Scientist: The target is a bacterial CBS domain-containing protein: MKVADMMTENPSTIEPNDTIGQADEIMNQEDIRQLPVVEGTELVGIITDRDIRSFLSGRLFGTPEEREKAMNTKVATVMTSKPVSLSPDDELRDALELLIEEKVGGIPVVDEEERLVGIITYVDMLRHFLERWQGE

The starting nanobody, numbered sequentially along its chain, is: QVQLVESGGGLVQAGGSLRLSCAASGSTISDYHMGWYRQAPGKQRDFLAVISNVDTAEYADSVKGRFTISRDNAKNTAYLQMNSLKVEDTAVYYCAASRRPFFEGGYWGQGTQVTVSS

Co-folded model of the target and the binder:
């Protein structure tokens, strides 16, 4: 069974020059925990709600203006650069092992040209196994 | 495994300029955040600047407008251009590299001394 069989195609993304406030808004509105960061279609990073919370937790805010400035920080400096990724042709077992080893909620899937084509999450895997259990 | 070596430190008069270099080996820096920190005697290590793998930079308020971080991936080297130096900029300056923000679990150089005299 291949990664392509289980991945979410056309995931929501964000760009490096967008703000962490915009990233947080997308994650909240879509109820997701990670966003691939792309320049055009090229994967350049990944940002998670944990990354944003870690950035904010290390800062003290005295005024609303200071908080607003923190939320205007560019995604590019808070993201994980060049994250571990998978190919659509990789085995599903490799994706499961990587999710477990990295303790992450999702792994971006890229083609041979490093273009983002999907994301594979343990929720996607759980949904697949639930559907198989319910149907034949 | 990345090894980082800072250079370019030294003695400089207040108001002067200095350019620090951070030469990397063991891996290419093109995929990394590169950063600069400093530590004065008896003080905590302070963040100065970061440049992402896509060349977006952020600065601490204390150095914004005076310091510029840059990188040259072909030379596997990061730089810190320091202008309008003040006595309070005296410290050991450290280069850092990581794929993760904030350089936790990242690689660090051994530092280069910068001394600014009045």

Colleague: Every structure here is computed rather than measured, as is every verdict on whether a mutation helps binding, hurts it or leaves it alone.

Scientist: The first round is T56V, in the binder's CDR2. What happens?

Colleague: It is predicted to improve binding, and becomes the reference. Thr56 hydrogen bonds to the target's Asn17 and rests against Lys74, Ala76 and Thr77. Valine keeps only the Lys74 and Ala76 contacts, and the binder's His33 also loses touch with Thr77. Since valine is roughly threonine's shape with a methyl replacing the hydroxyl, I infer that nonpolar packing is worth more here than the hydrogen bond.

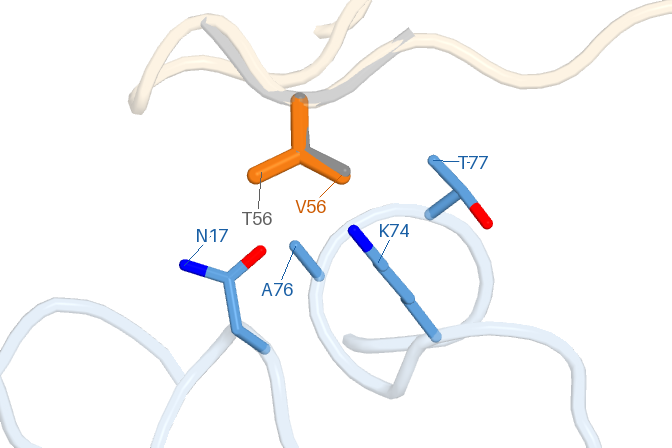
T56V beside target Asn17, Lys74, Ala76 and Thr77, with the old side chain in gray, the new one in orange and target residues in blue. Each close-up shows one of several predicted models, with close polar atoms joined by dashes; the discussion ignores those that don't recur across predictions.

Scientist: What about A57T, next door?

Colleague: Predicted binding is essentially unchanged, so the reference keeps Ala57. Both alanine and threonine only graze the target's Thr77, which probably leaves the added atoms little to act on.

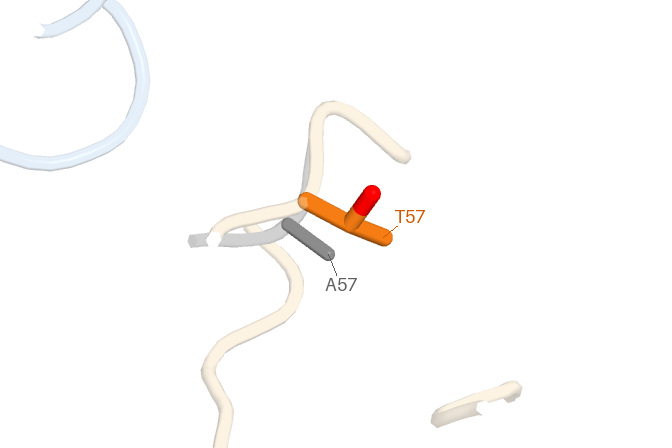
A57T, with no target residue close enough to be drawn.

Scientist: And V56M?

Colleague: That is computed to be unfavorable. Methionine still meets the target's Ala76 and reaches Pro16 and Asn17, but gives up Lys74. Being nonpolar is apparently not enough; a compact, branched side chain may sit better here than a long, flexible one.

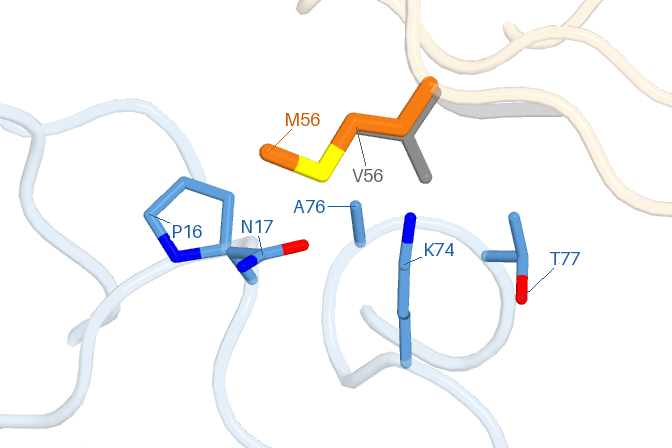
V56M with target Pro16, Asn17, Lys74, Ala76 and Thr77.

Scientist: How does N53Q, also in CDR2, fare?

Colleague: It is predicted to impair binding severely. Asn53 hydrogen bonds to the backbone of the target's strand residue Val44 and lies against Ser81. Glutamine keeps both interactions and adds a hydrogen bond to Ser81, so the contacts don't explain the loss. Perhaps the longer side chain fits only with strain.

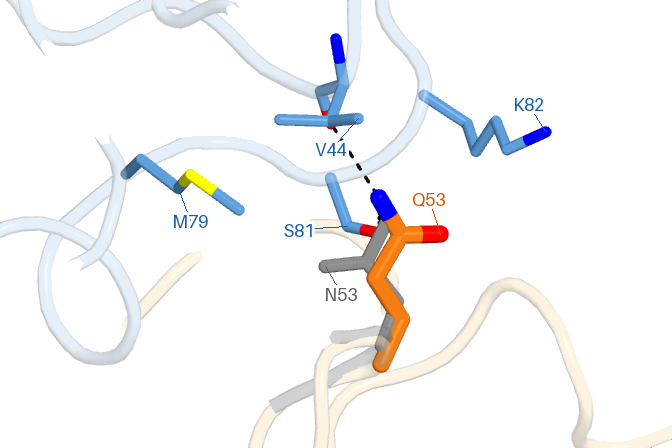
N53Q with target Val44, Met79, Ser81 and Lys82.

Scientist: Over in CDR1, what does H33Y do?

Colleague: The computed effect is strongly unfavorable. His33 hydrogen bonds to the backbone of the target's Met79, whereas the tyrosine variant yields no reliable model of the complex. The larger ring may not fit where histidine makes that bond, but there are no new contacts to check this against.

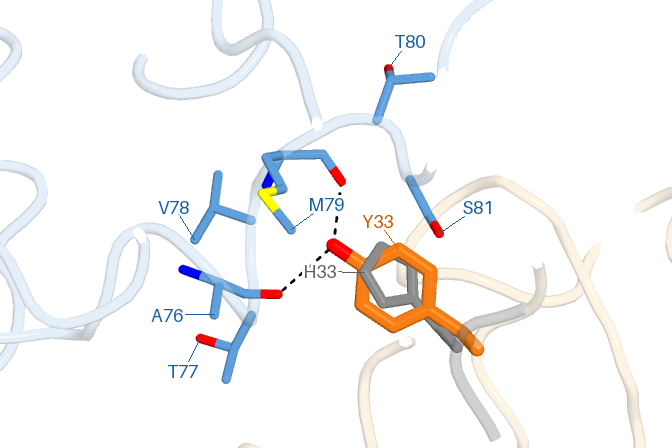
H33Y with target Ala76, Thr77, Val78, Met79, Thr80 and Ser81.

Scientist: Back in CDR2, how about S52L?

Colleague: Leucine is predicted to impair binding greatly. The binder's small Ser52 nestles against Ala76, in a helix of the target. With leucine the nanobody can't be placed with confidence, which suggests there is little spare room.

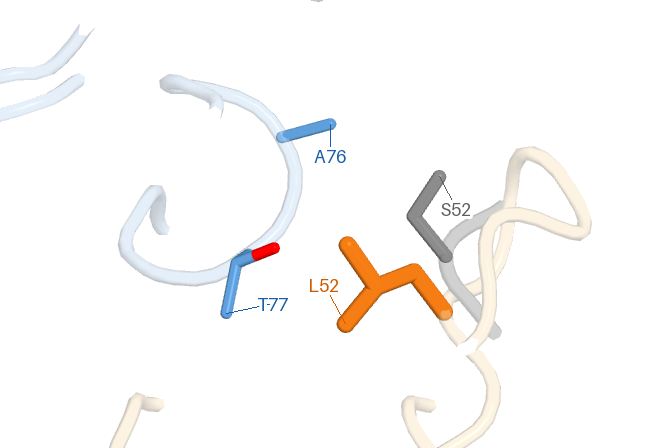
S52L with target Ala76 and Thr77.

Scientist: What comes of P101V, in CDR3?

Colleague: It is computed to be highly unfavorable. Pro101 sits against the target's Val78, and with valine no dependable binding geometry emerges. Both residues are nonpolar and similar in size, so the difference may lie in proline's ring, which restricts the backbone and could hold the loop in shape.

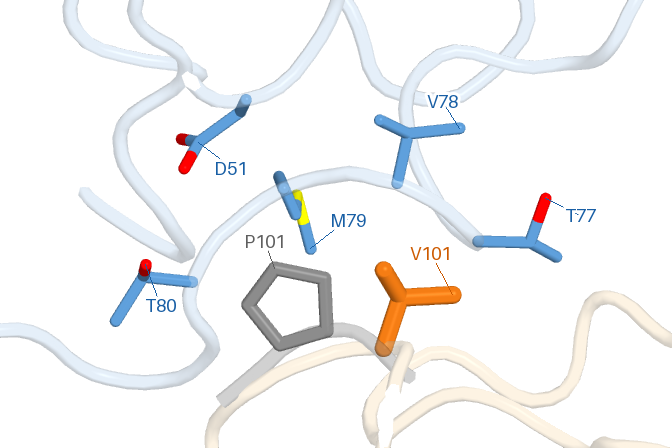
P101V with target Asp51, Thr77, Val78, Met79 and Thr80.

Scientist: And S52F?

Colleague: Phenylalanine is predicted to impair binding sharply. As with leucine, serine's snug contact with the target's Ala76 gives way to an uncertain placement of the whole binder. Crowding is again the likely cause.

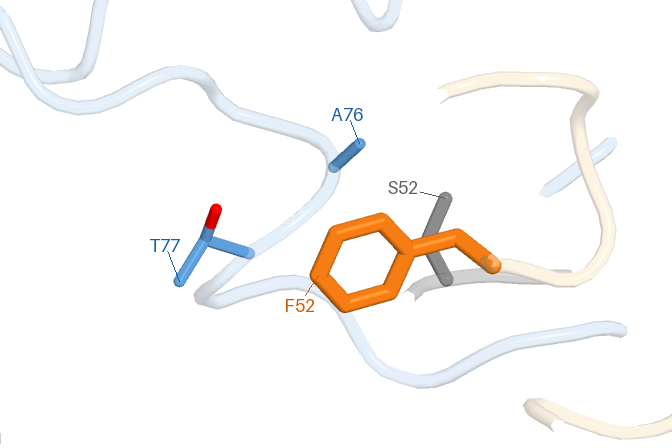
S52F with target Ala76 and Thr77.

Scientist: What is the result for R99M, in CDR3?

Colleague: This mutation is computed to be favorable, and the reference now carries both T56V and R99M. Arg99 uses its main chain to hydrogen bond with the target's Ser81, and also bonds to the backbone of Lys82. Methionine preserves the Ser81 bonds and trades the Lys82 bond for packing against that residue. Plausibly it suits lysine's hydrocarbon stem, while removing a positive charge from beside another.

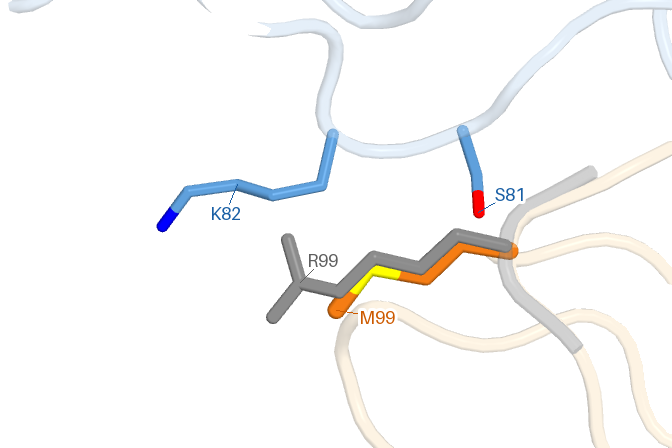
R99M with target Ser81 and Lys82.

Scientist: How does V56E compare with that reference?

Colleague: It is predicted to impair binding by a wide margin. Like valine, glutamate touches the target's Lys74 and Ala76, and it adds a salt bridge to Lys74. The cost of pulling a charged group away from water may outweigh that bridge, consistent with a site that prefers a compact nonpolar residue.

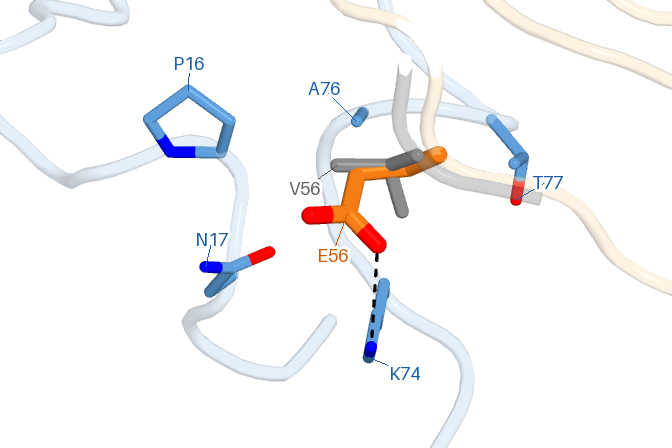
V56E with target Pro16, Asn17, Lys74, Ala76 and Thr77.

Scientist: What about S52V?

Colleague: Valine is computed to be very unfavorable there. No trustworthy complex is found, so even a modest, branched replacement for serine seems too much beside the target's Ala76. The loss of serine's hydroxyl could also contribute.

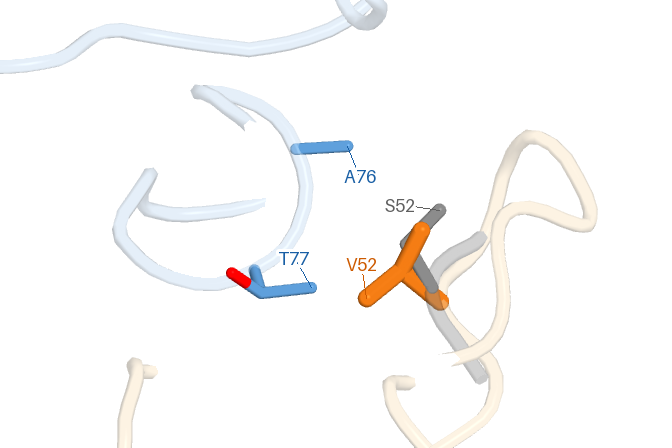
S52V with target Ala76 and Thr77.

Scientist: Where does N53Y come out?

Colleague: It is predicted to impair binding heavily. Tyrosine retains asparagine's hydrogen bond to the target's Val44 backbone, and spreads over Val44, Met79 and Lys82 as well as Ser81. Elsewhere the binder's Glu58, Pro101 and Phe102 gain contacts with the target's Thr73, Asp51 and Val78, respectively. But the binder's Val54 loses target Glu39, and its Met99 loses target Lys82. I read that as a bulky ring nudging the interface into a poorer fit.

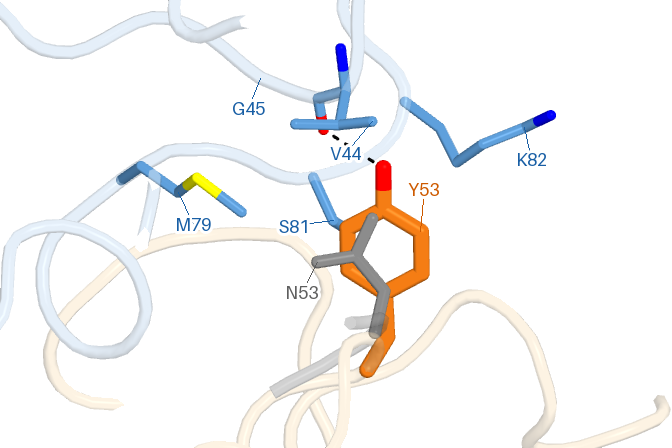
N53Y with target Val44, Gly45, Met79, Ser81 and Lys82.

Scientist: And H33L?

Colleague: The change is computed to be unfavorable. In this reference, His33 bonds to the target's Met79 backbone and leans on Ser81. Leucine does neither and touches Thr77 instead. The binder's Glu58 picks up target Thr73 and its Phe102 picks up Val78, but that apparently doesn't make up for what histidine provides.

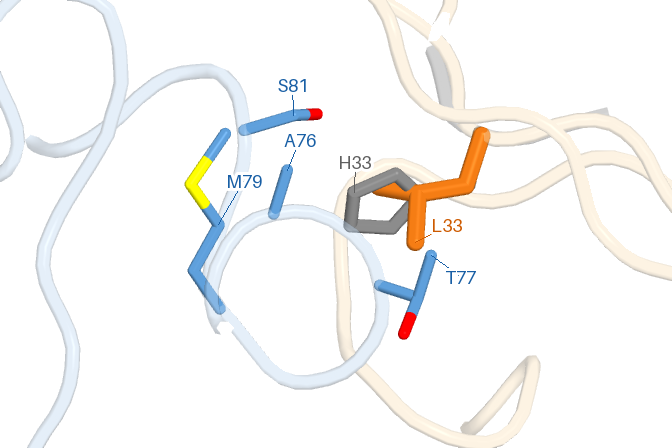
H33L with target Ala76, Thr77, Met79 and Ser81.

Scientist: What does N53K do?

Colleague: Lysine is predicted to impair binding, though less than glutamine or tyrosine. It keeps the bond to the target's Val44 backbone and the Ser81 contact, and adds a bond to the Ser81 backbone. The binder's His33 and Glu58 also gain contacts with target Thr77 and Thr73, respectively. Those gains don't account for the result. All three replacements are longer than asparagine, so size may be the common problem.

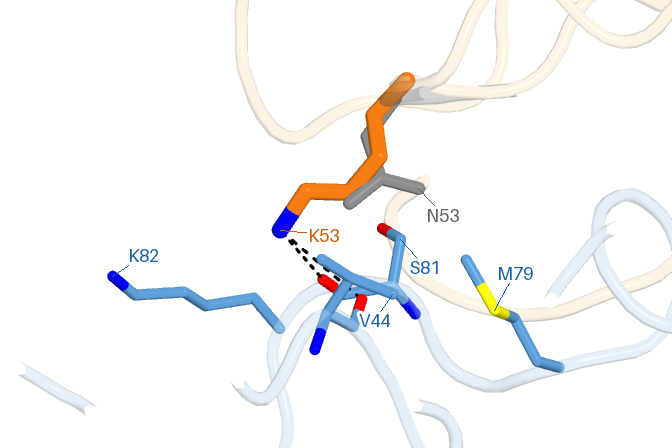
N53K with target Val44, Met79, Ser81 and Lys82.

Scientist: How about P101Y?

Colleague: It is computed to be strongly unfavorable. Tyrosine maintains proline's contact with the target's Val78 and extends to Phe55, while the binder's Ser52 gains a contact with target Thr77. Nothing there explains the drop, but together with the valine result it suggests that proline's hold on the loop matters more than extra surface.

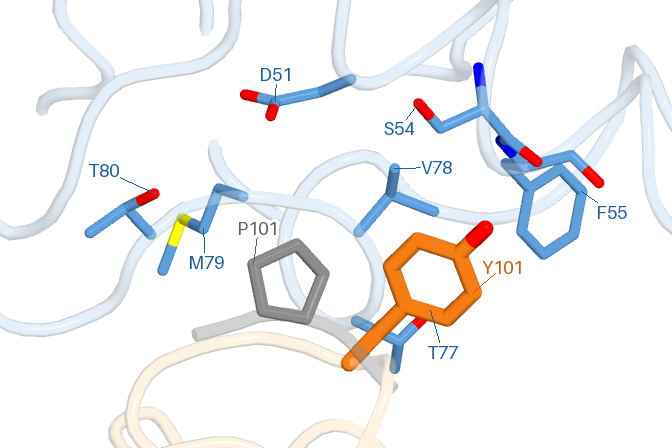
P101Y with target Asp51, Ser54, Phe55, Thr77, Val78, Met79 and Thr80.

Scientist: And S52G?

Colleague: Glycine is predicted to impair binding substantially. It hardly reaches the target's Ala76, where serine fits closely, and it may also loosen the loop. Crowding therefore can't be the whole story at this position: with larger and smaller residues both faring badly, the site seems to need serine's size, and perhaps its hydroxyl.

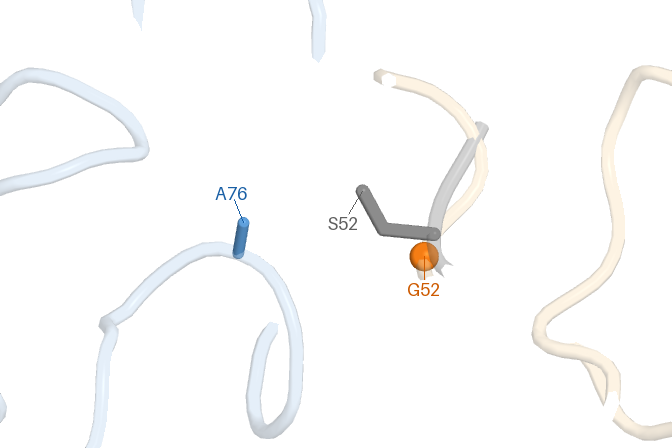
S52G with target Ala76.

Scientist: What happens with V56T?

Colleague: Going back to threonine is computed to be unfavorable. It touches the target's Lys74 and Ala76 just as valine does, but here lacks the starting design's hydrogen bond to Asn17. With shape and partners so alike, the comparison points to a preference for methyl over hydroxyl.

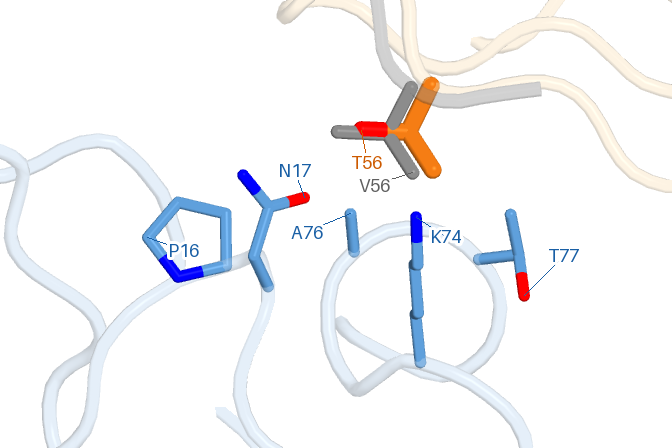
V56T with target Pro16, Asn17, Lys74, Ala76 and Thr77.

Scientist: And H33T?

Colleague: That is predicted to impair binding. Threonine loses histidine's bond to the target's Met79 backbone and only brushes Ser81, and the binder's Met99 loses one of its hydrogen bonds to Ser81. A polar group alone seems insufficient; it probably needs histidine's reach and geometry.

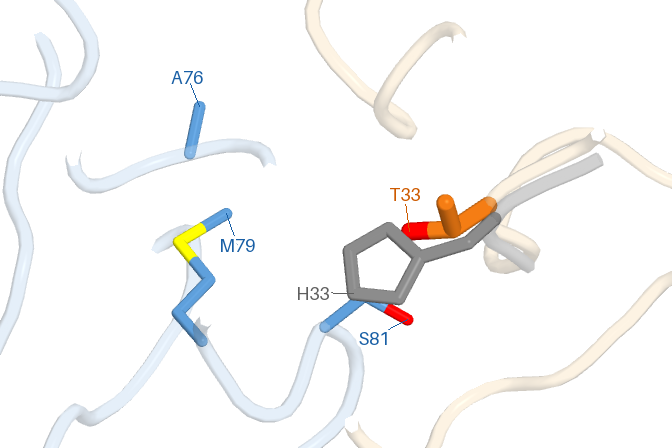
H33T with target Ala76, Met79 and Ser81.

Scientist: Which design is best overall?

Colleague: The one carrying T56V and R99M. It is predicted to bind far better than the starting nanobody, and its interface is modelled with confidence. Its sequence is: QVQLVESGGGLVQAGGSLRLSCAASGSTISDYHMGWYRQAPGKQRDFLAVISNVDVAEYADSVKGRFTISRDNAKNTAYLQMNSLKVEDTAVYYCAASMRPFFEGGYWGQGTQVTVSS

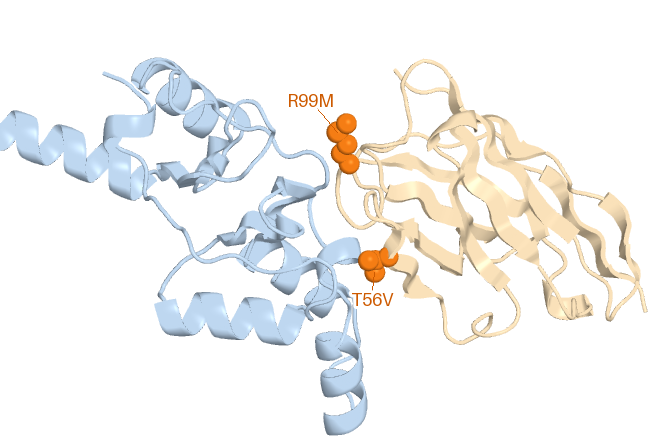
The whole final complex, with the target in pale blue, the binder in pale orange and the side chains that differ from the start as orange spheres.

Scientist: So what does this target want from a binder?

Colleague: The predictions favor a close fit along the target's stretch from Lys74 to Lys82, with hydrogen bonds to its backbone. On the binder, that means histidine at 33 to reach target Met79, serine at 52 against Ala76, asparagine at 53 for the Val44 backbone, and proline at 101 against Val78. They also favor nonpolar side chains beside the target's lysines: compact valine at 56 by Lys74, and methionine at 99 by Lys82, with its main chain bonded to Ser81.

Other modelled contacts go untested by mutation. The binder's Asp31 and Arg100 form salt bridges with target Lys82 and Asp51, respectively. Its Val50 and Glu58 meet target Thr77, its Val54 covers target Pro16, Glu39 and Val44, and its Phe102 rests on target Phe55.

The predictions argue against resizing binder residue 52, lengthening 53, replacing His33 or Pro101, or putting a long, polar or charged side chain at 56. They also warn against trusting an added contact, since several variants gain a hydrogen bond, a salt bridge or more packing and are still expected to bind less well.